Engineer: The target is a bacterial protein with a thioredoxin-like fold: MEIKVLGPGCANCQTMEEMTKTAVQELGLSASVEKVTDIAEIARHGILTTPGLIVNGKIKHSGKPLPTLEKVKELIGSEV

The starting nanobody is: EVQLVESGGGVVQPGGSLRLSCAASGFILSSLYLYWYRQAAGIERELIASIDLAGKITYVDSVKGRFTISRDNSENTMYLQMNSLRAEDTGLYYCAAAHIDEDGELVFYWGQGTLVTVSS

Folding the sequences together gives this model.
């Protein structure tokens, strides 16, 4: 399972990354979590706003407000 | 409201040239990150050229020496000059712009695309 957190390093992007890592840990998954900060690479995924959550190449979240930890677990869990 | 409108696409023979335009309204292009992407059927969008806020231009290897990105601030328009076109250049060409908002988040704007077909 490949998980990407898209964002240029903003506070919300850091919070999303932390929640994503916590969600993976609580789900007991061996998923890689990659942070993508390059603007051109972020744009290739087709999102309109950051922070973005990508799971197995699928957009699960884009922009503000941030999801709850429980919602992040649900979004990742839908790909298990 | 921000709008990006591409134009200049069409049908051209291999070896031919086209000039794409991306006219902007609602924003000043010189304050934005600027991109051209292309998308062939069934493939993800591919970055082909960019201009950053400092004016640095970057091209993907497959278009270097053939394509030229430029910006005309007086017309608020970005251009892509495409020379020595090949069949593999066929696709839908998008202009895109990005800025960072007051919270540090990226906000992207996309045009609707202009079709380029290279066929003999």
């Amino acid at each position: 399972m490949e998980i990407k957190v898209l964002g240029p390093g903003c506070a919300n992007c850091q919070t999303m990354e932390e929640m994503t890592k916590t969600a993976v840990q609580e789900l007991g998954l061996s998923a890689s979590v990659e942070k993508v900060t390059d603007i051109a690479e972020i744009a290739r995924h087709g999102i309109l706003t950051t922070p973005g959550l990508i799971v197995n190449g699928k957009i699960k979240h884009s922009g503000k407000p941030l999801p709850t930890l429980e919602k992040v677990k649900e979004l990742i869990g839908s790909e298990v | 409201e921000v709008q990006l409108v591409e134009s200049g696409g069409g049908v051209v023979q291999p070896g031919g040239s086209l000039r794409l335009s991306c006219a902007a309204s609602g924003f000043i292009l010189s304050s934005l990150y600027l991109y051209w992407y292309r998308q062939a059927a069934g493939i993800e969008r591919e970055l082909i050229a960019s201009i950053d806020l400092a004016g640095k231009i970057t091209y993907v290897d497959s278009v270097k020496g053939r394509f030229t990105i430029s910006r005309d601030n007086s017309e608020n328009t970005m251009y892509l000059q495409m020379n020595s076109l090949r069949a593999e250049d066929t696709g839908l060409y998008y202009c895109a712009a990005a800025h960072i908002d007051e919270d540090g988040e990226l906000v992207f704007y996309w045009g609707q695309g202009t079709l380029v077909t290279v066929s003999s």

Where is the site?

Analyst: It spans target helix residues N12, I39, I42, A43 and R44, and loop residues including P8, C10, L48, T49, T50 and K64. Numbering is sequential along each chain, not an antibody scheme. Every structure and change in binding here is computed rather than measured.

Engineer: The starting design is the current lead. Is binding gained or reduced with Y35N+E105V+F108Y?

Analyst: Greatly reduced, the prediction says. In the lead, binder Y35 in CDR1 touches target I39 and A40. In CDR3, E105 hydrogen-bonds to target N12 and T50, and F108 lies against target I39, I42, A43 and L48. The variant cannot be placed reliably, and no single substitution can be blamed.

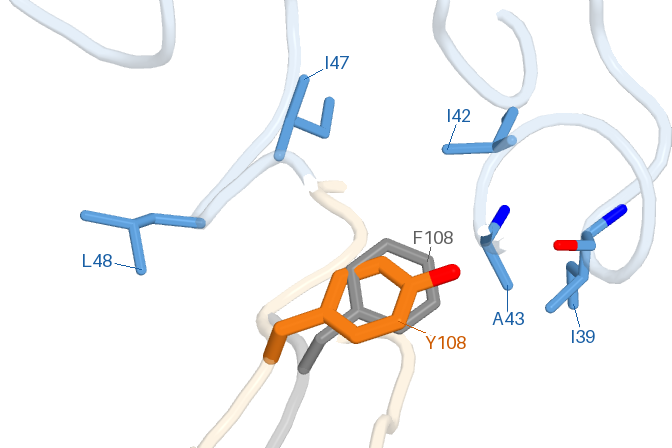
Binder F108Y beside target I39, I42, A43 and L48, with the old side chain gray, the new orange and target residues blue. The close-ups each come from a single predicted structure, whose polar contacts are dashed; the discussion ignores those that don't recur across predictions.

Engineer: Were the binder to carry G104W+E105L+F108V, how would it fare?

Analyst: Likely worse than the current lead. This adds bulk where glycine grazes target P8 and C10, removes the glutamate's hydrogen-bonding group and shrinks the phenylalanine. Without a dependable pose, the cause stays open.

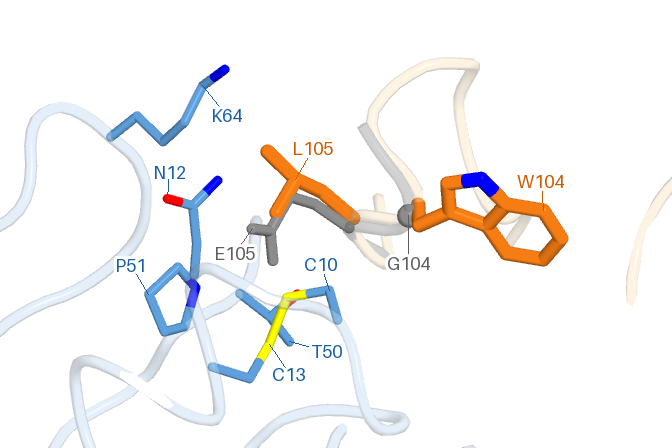
Binder E105L+G104W beside target C10, N12, T50 and K64.

Engineer: Compared with the current lead, does E105R alone improve binding?

Analyst: No, predicted binding declines. The new contacts are uncertain, but the glutamate sits against target K64, so a positive side chain probably suits that spot less well.

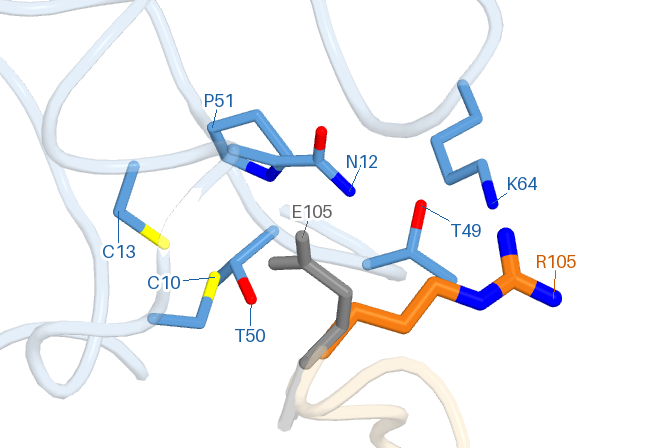
Binder E105R beside target C10, N12, T50 and K64.

Engineer: Estimate whether L29V+V107I+F108G improves, impairs or maintains binding.

Analyst: It is predicted to improve it greatly, and this becomes the current lead. Binder position 29 in CDR1 has no lasting contact either way, and I107 only brushes target L48 and T49, whereas valine rested on T49. Binder G108 gives up the ring's contacts, keeps the backbone hydrogen bond with target L48 and adds one to T49.

The pose shifts: binder Y35 moves onto target A43 and L48, and framework Y37 switches its hydrogen bond from the backbone of target A40 to that of A43. Losing the ring may allow a better fit, though this trial cannot separate the three substitutions.

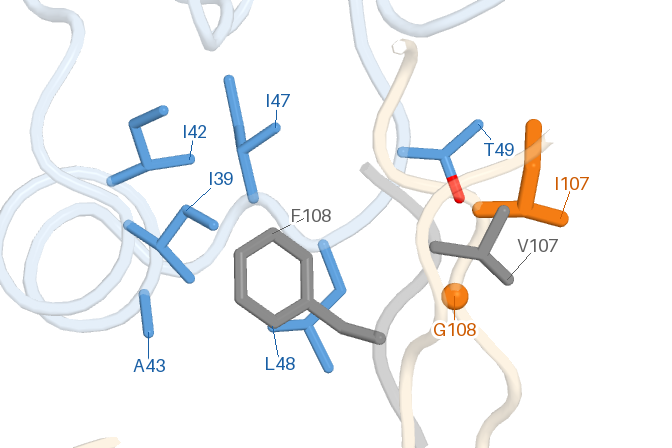
Binder F108G+V107I beside target I39, A43, L48 and T49.

Engineer: Is G104A+L106H+Y109H neutral for binding?

Analyst: No, it is predicted to be detrimental. Binder H106 keeps its backbone bonds to target T50 and contact with I39, but loses leucine's packing against L48 and T50. Binder A104 and H109 only skim the target, and G108 loses its bond with target L48. Poorer hydrophobic packing may contribute.

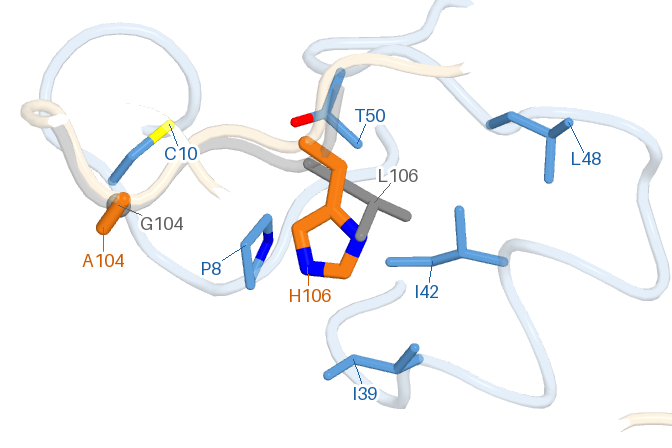
Binder L106H+G104A beside target P8, I39, L48 and T50.

Engineer: Should I expect S30R+I107V+G108F to boost binding?

Analyst: No, expect a steep decline. Binder position 30 makes no stable contact before or after. Valine returns to target T49 and phenylalanine to its hydrophobic patch, while binder Y35 leaves target A43 and L48, and Y37 loses its bond to A43.

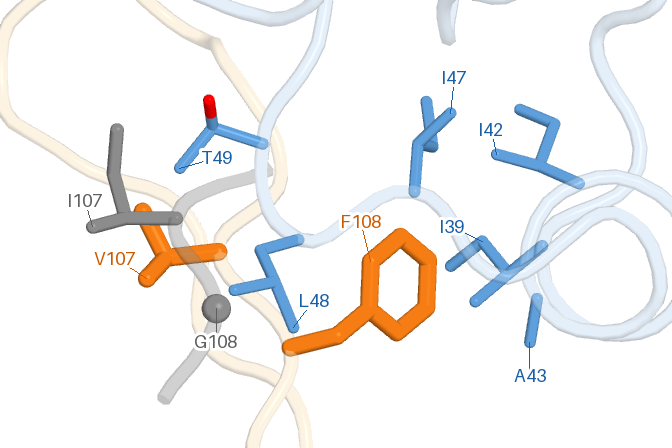
Binder G108F+I107V beside target I39, A43, L48 and T49.

Engineer: Is binding gained or reduced with G108F alone?

Analyst: Sharply reduced in the prediction, which isolates glycine's importance. The ring touches target I42, A43, I47 and L48, but binder Y35 and L106 lose target L48, and binder L47 loses target A43. I infer that it obstructs packing worth more than its own.

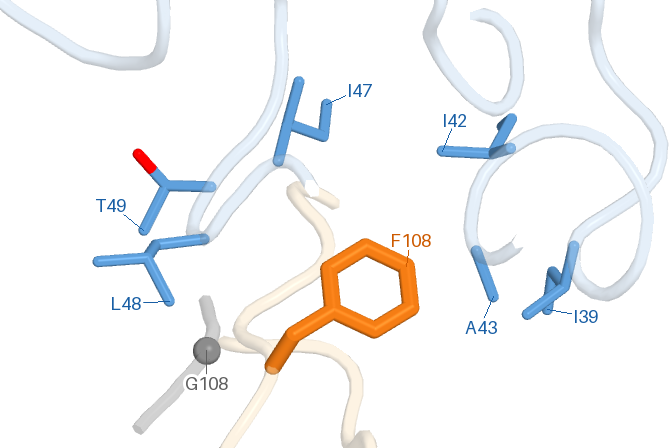
Binder G108F beside target I42, A43, I47 and L48.

Engineer: Were the binder to carry L106Q, how would it fare?

Analyst: Likely worse than the current lead. Glutamine keeps the backbone bonds to target T50, touches P8 and hydrogen-bonds to the L48 backbone, but loses I39. Binder D101 and D103 also lose their salt bridges with target K64. The added bond apparently cannot repay those losses.

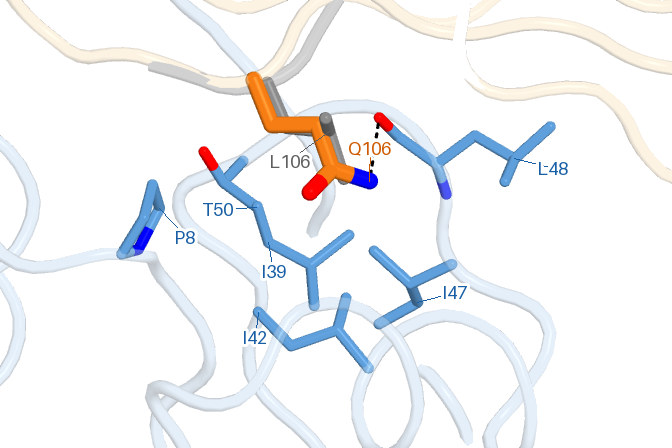
Binder L106Q beside target P8, I39, L48 and T50.

Engineer: Compared with the current lead, does D101N+I107V+G108F improve binding?

Analyst: No, computed binding falls steeply. Uncharged binder N101 loses the bridge to target K64. Valine and phenylalanine pack against the target again, the pose shifts, and binder Y35 and Y37 lose their hold on target A43. G108F alone could explain a drop this large.

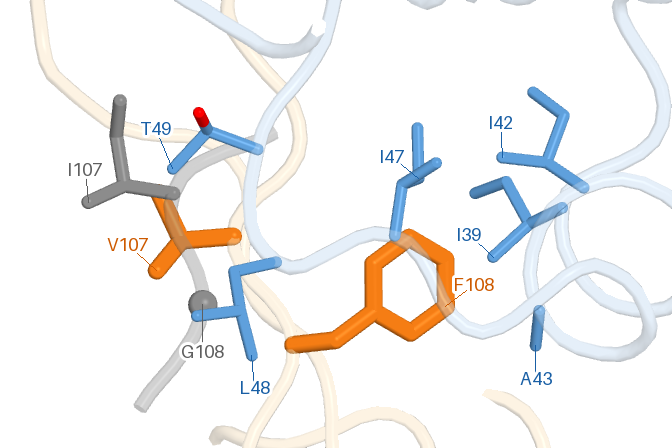
Binder G108F+I107V beside target I39, I42, A43 and T49.

Engineer: Estimate the effect of I28A+I107V+G108F on binding.

Analyst: I expect severe impairment. Neither residue at binder position 28 engages the target steadily. With the ring back on target I39, I42, A43 and L48, binder Y35 and Y37 lose the same contacts again.

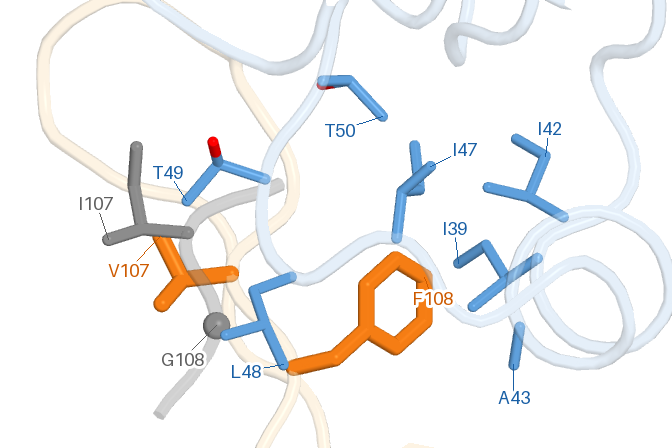
Binder G108F+I107V beside target I39, A43, L48 and T49.

Engineer: Is S31D+I107V+G108F a neutral change?

Analyst: No, it is modelled as highly detrimental. The new CDR1 aspartate, like the serine, finds no steady partner. Binder F108 occupies target A43 and L48 while Y35 retreats to target A40, consistent with competition for that surface.

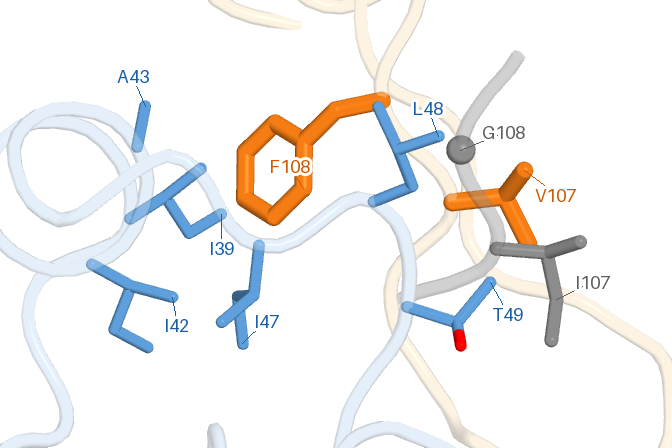
Binder G108F+I107V beside target I42, A43, L48 and T49.

Engineer: Should I expect E105P to boost binding?

Analyst: No, expect a large decline. Proline keeps contact with target C10 but loses N12 and K64, and both binder aspartates, D101 and D103, lose their salt bridges. It lacks the carboxylate, and its rigid backbone may also distort the loop.

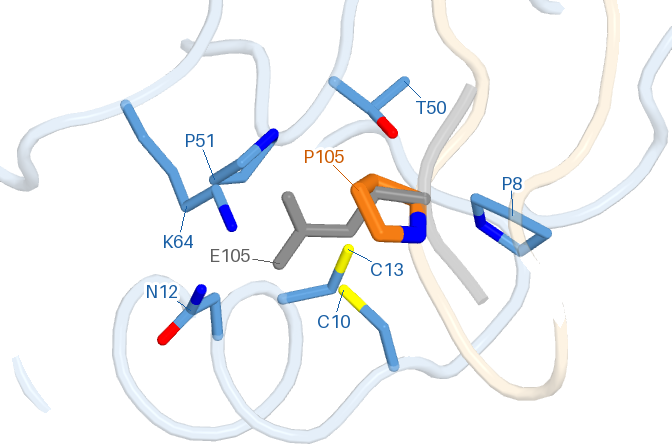
Binder E105P beside target C10, N12 and K64.

Engineer: Is binding gained or reduced with G108K?

Analyst: Predicted binding is much reduced. Glycine bonds to target L48 and T49 through its backbone alone. The lysine variant has no trustworthy pose, but the outcome fits there being little room for a large side chain.

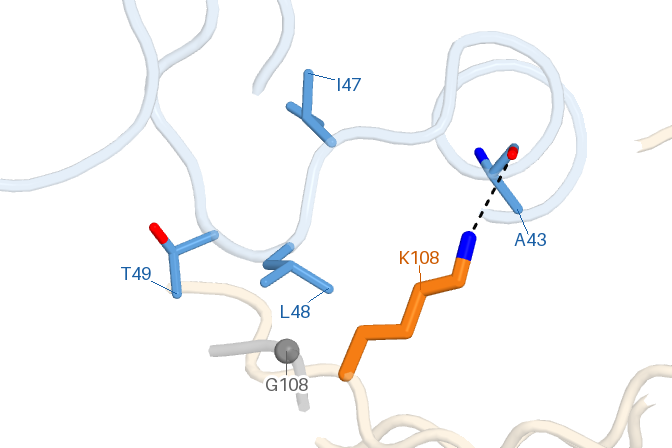
Binder G108K beside target A43, I47, L48 and T49.

Engineer: How would the binder fare with D101F?

Analyst: Likely worse than the current lead. Phenylalanine finds no stable contact, and the bridges from binder positions 101 and 103 to target K64 both disappear. The aspartate may help position its neighbour as well as supply charge.

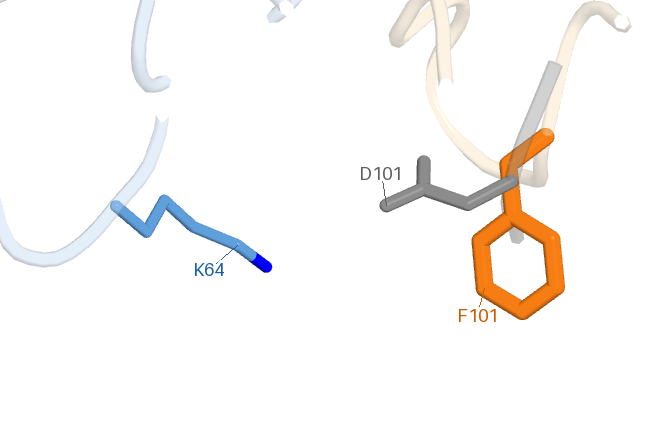
Binder D101F beside target K64.

Engineer: Does Y35W+I100V+G104V improve on the current lead?

Analyst: No, modelled binding declines. Binder W35 keeps target A43 and L48 and adds I39. Binder V100 still grazes target I39 but no longer P8, and V104 skims target P8 and C10 as glycine does. These contacts don't explain the decline.

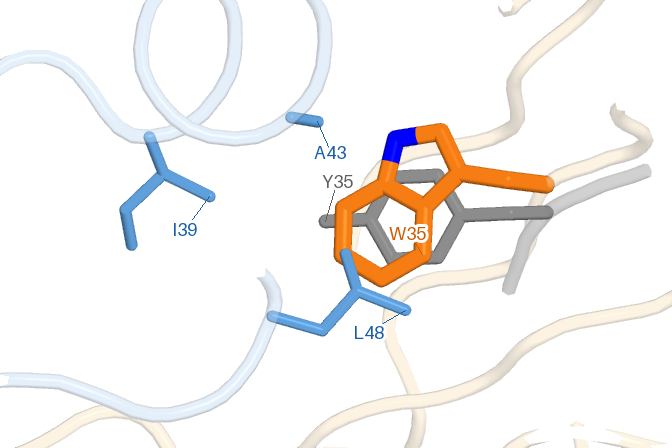
Binder Y35W beside target I39, A43 and L48.

Engineer: Estimate what D101Q+E105K+L106I does to binding.

Analyst: It is predicted to impair it heavily. Binder I106 keeps its backbone bonds to target T50 and trades L48 for P8. Both aspartate bridges vanish, and binder K105 puts a positive charge near target K64. Repulsion and lost attraction are plausible causes, though neither is isolated.

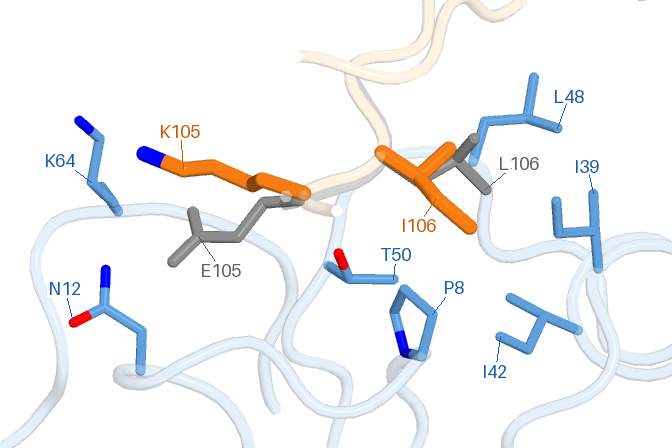
Binder L106I+E105K beside target P8, N12, T50 and K64.

Engineer: Is I28T+I107V+G108F neutral?

Analyst: No, the prediction is strongly unfavorable. Binder T28 makes no lasting contact, and V107 rests on target T49. As the ring returns to its patch, binder Y35 loses target L48, and framework L47 loses target A43 and R44. This matches the cost of G108F alone.

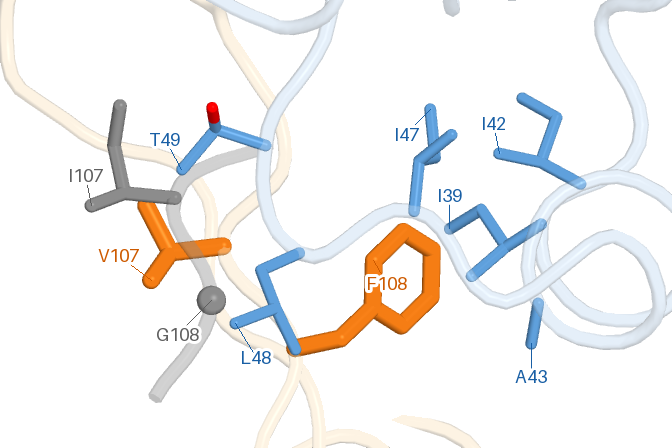
Binder G108F+I107V beside target A43, I47, L48 and T49.

Engineer: Should I expect A98N to boost binding?

Analyst: Yes, a boost is predicted, and this becomes the current lead. The CDR3 alanine hardly reaches target L48, whereas asparagine packs against it and hydrogen-bonds to its backbone. Binder Y37 also gains target L48, while binder L106 trades it for target P8 and I42, and binder G108 loses its bond to it. The amide's reach and the rearranged packing seem to outweigh the losses.

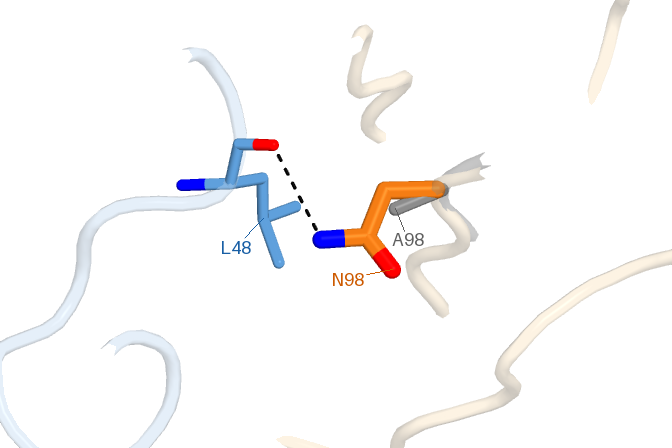
Binder A98N beside target L48.

Engineer: Which design is best overall?

Analyst: The one carrying L29V+A98N+V107I+F108G, predicted to bind far better than the start, with a confidently modelled interface: EVQLVESGGGVVQPGGSLRLSCAASGFIVSSLYLYWYRQAAGIERELIASIDLAGKITYVDSVKGRFTISRDNSENTMYLQMNSLRAEDTGLYYCAANHIDEDGELIGYWGQGTLVTVSS

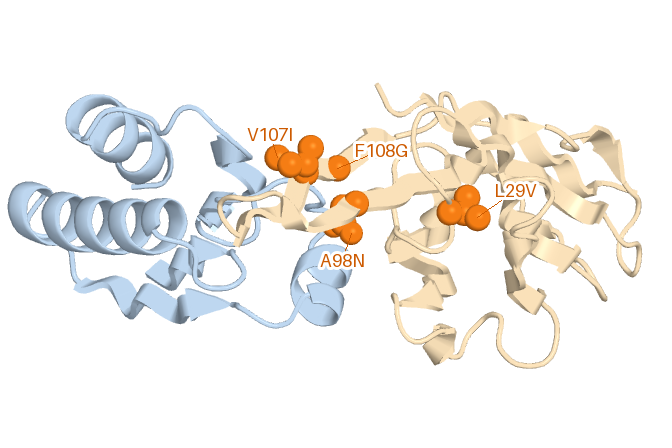
The final complex, with the target pale blue, the binder pale orange and the side chains that differ from the start as orange spheres.

Engineer: What does this target want from a binder?

Analyst: The predictions favor an acidic CDR3, with D101, D103 and E105 around target K64, and E105 also hydrogen-bonding to target N12. They favor leucine at binder 106, packing against target P8, I39 and I42 while its backbone pairs with T50, asparagine at 98 to reach the backbone of target L48, and above all glycine at 108.

Around that loop, binder Y33 and I100 cover target I39, aromatic binder residues Y35, Y37 and W110 surround target L48, and framework L47 meets target A43 and R44.

The predictions disfavor bulk at binder 108, polar replacements at 106, positive charge or proline at 105, and removing the acid at 101. A side chain that adds contacts of its own can still cost more by displacing those of its neighbours.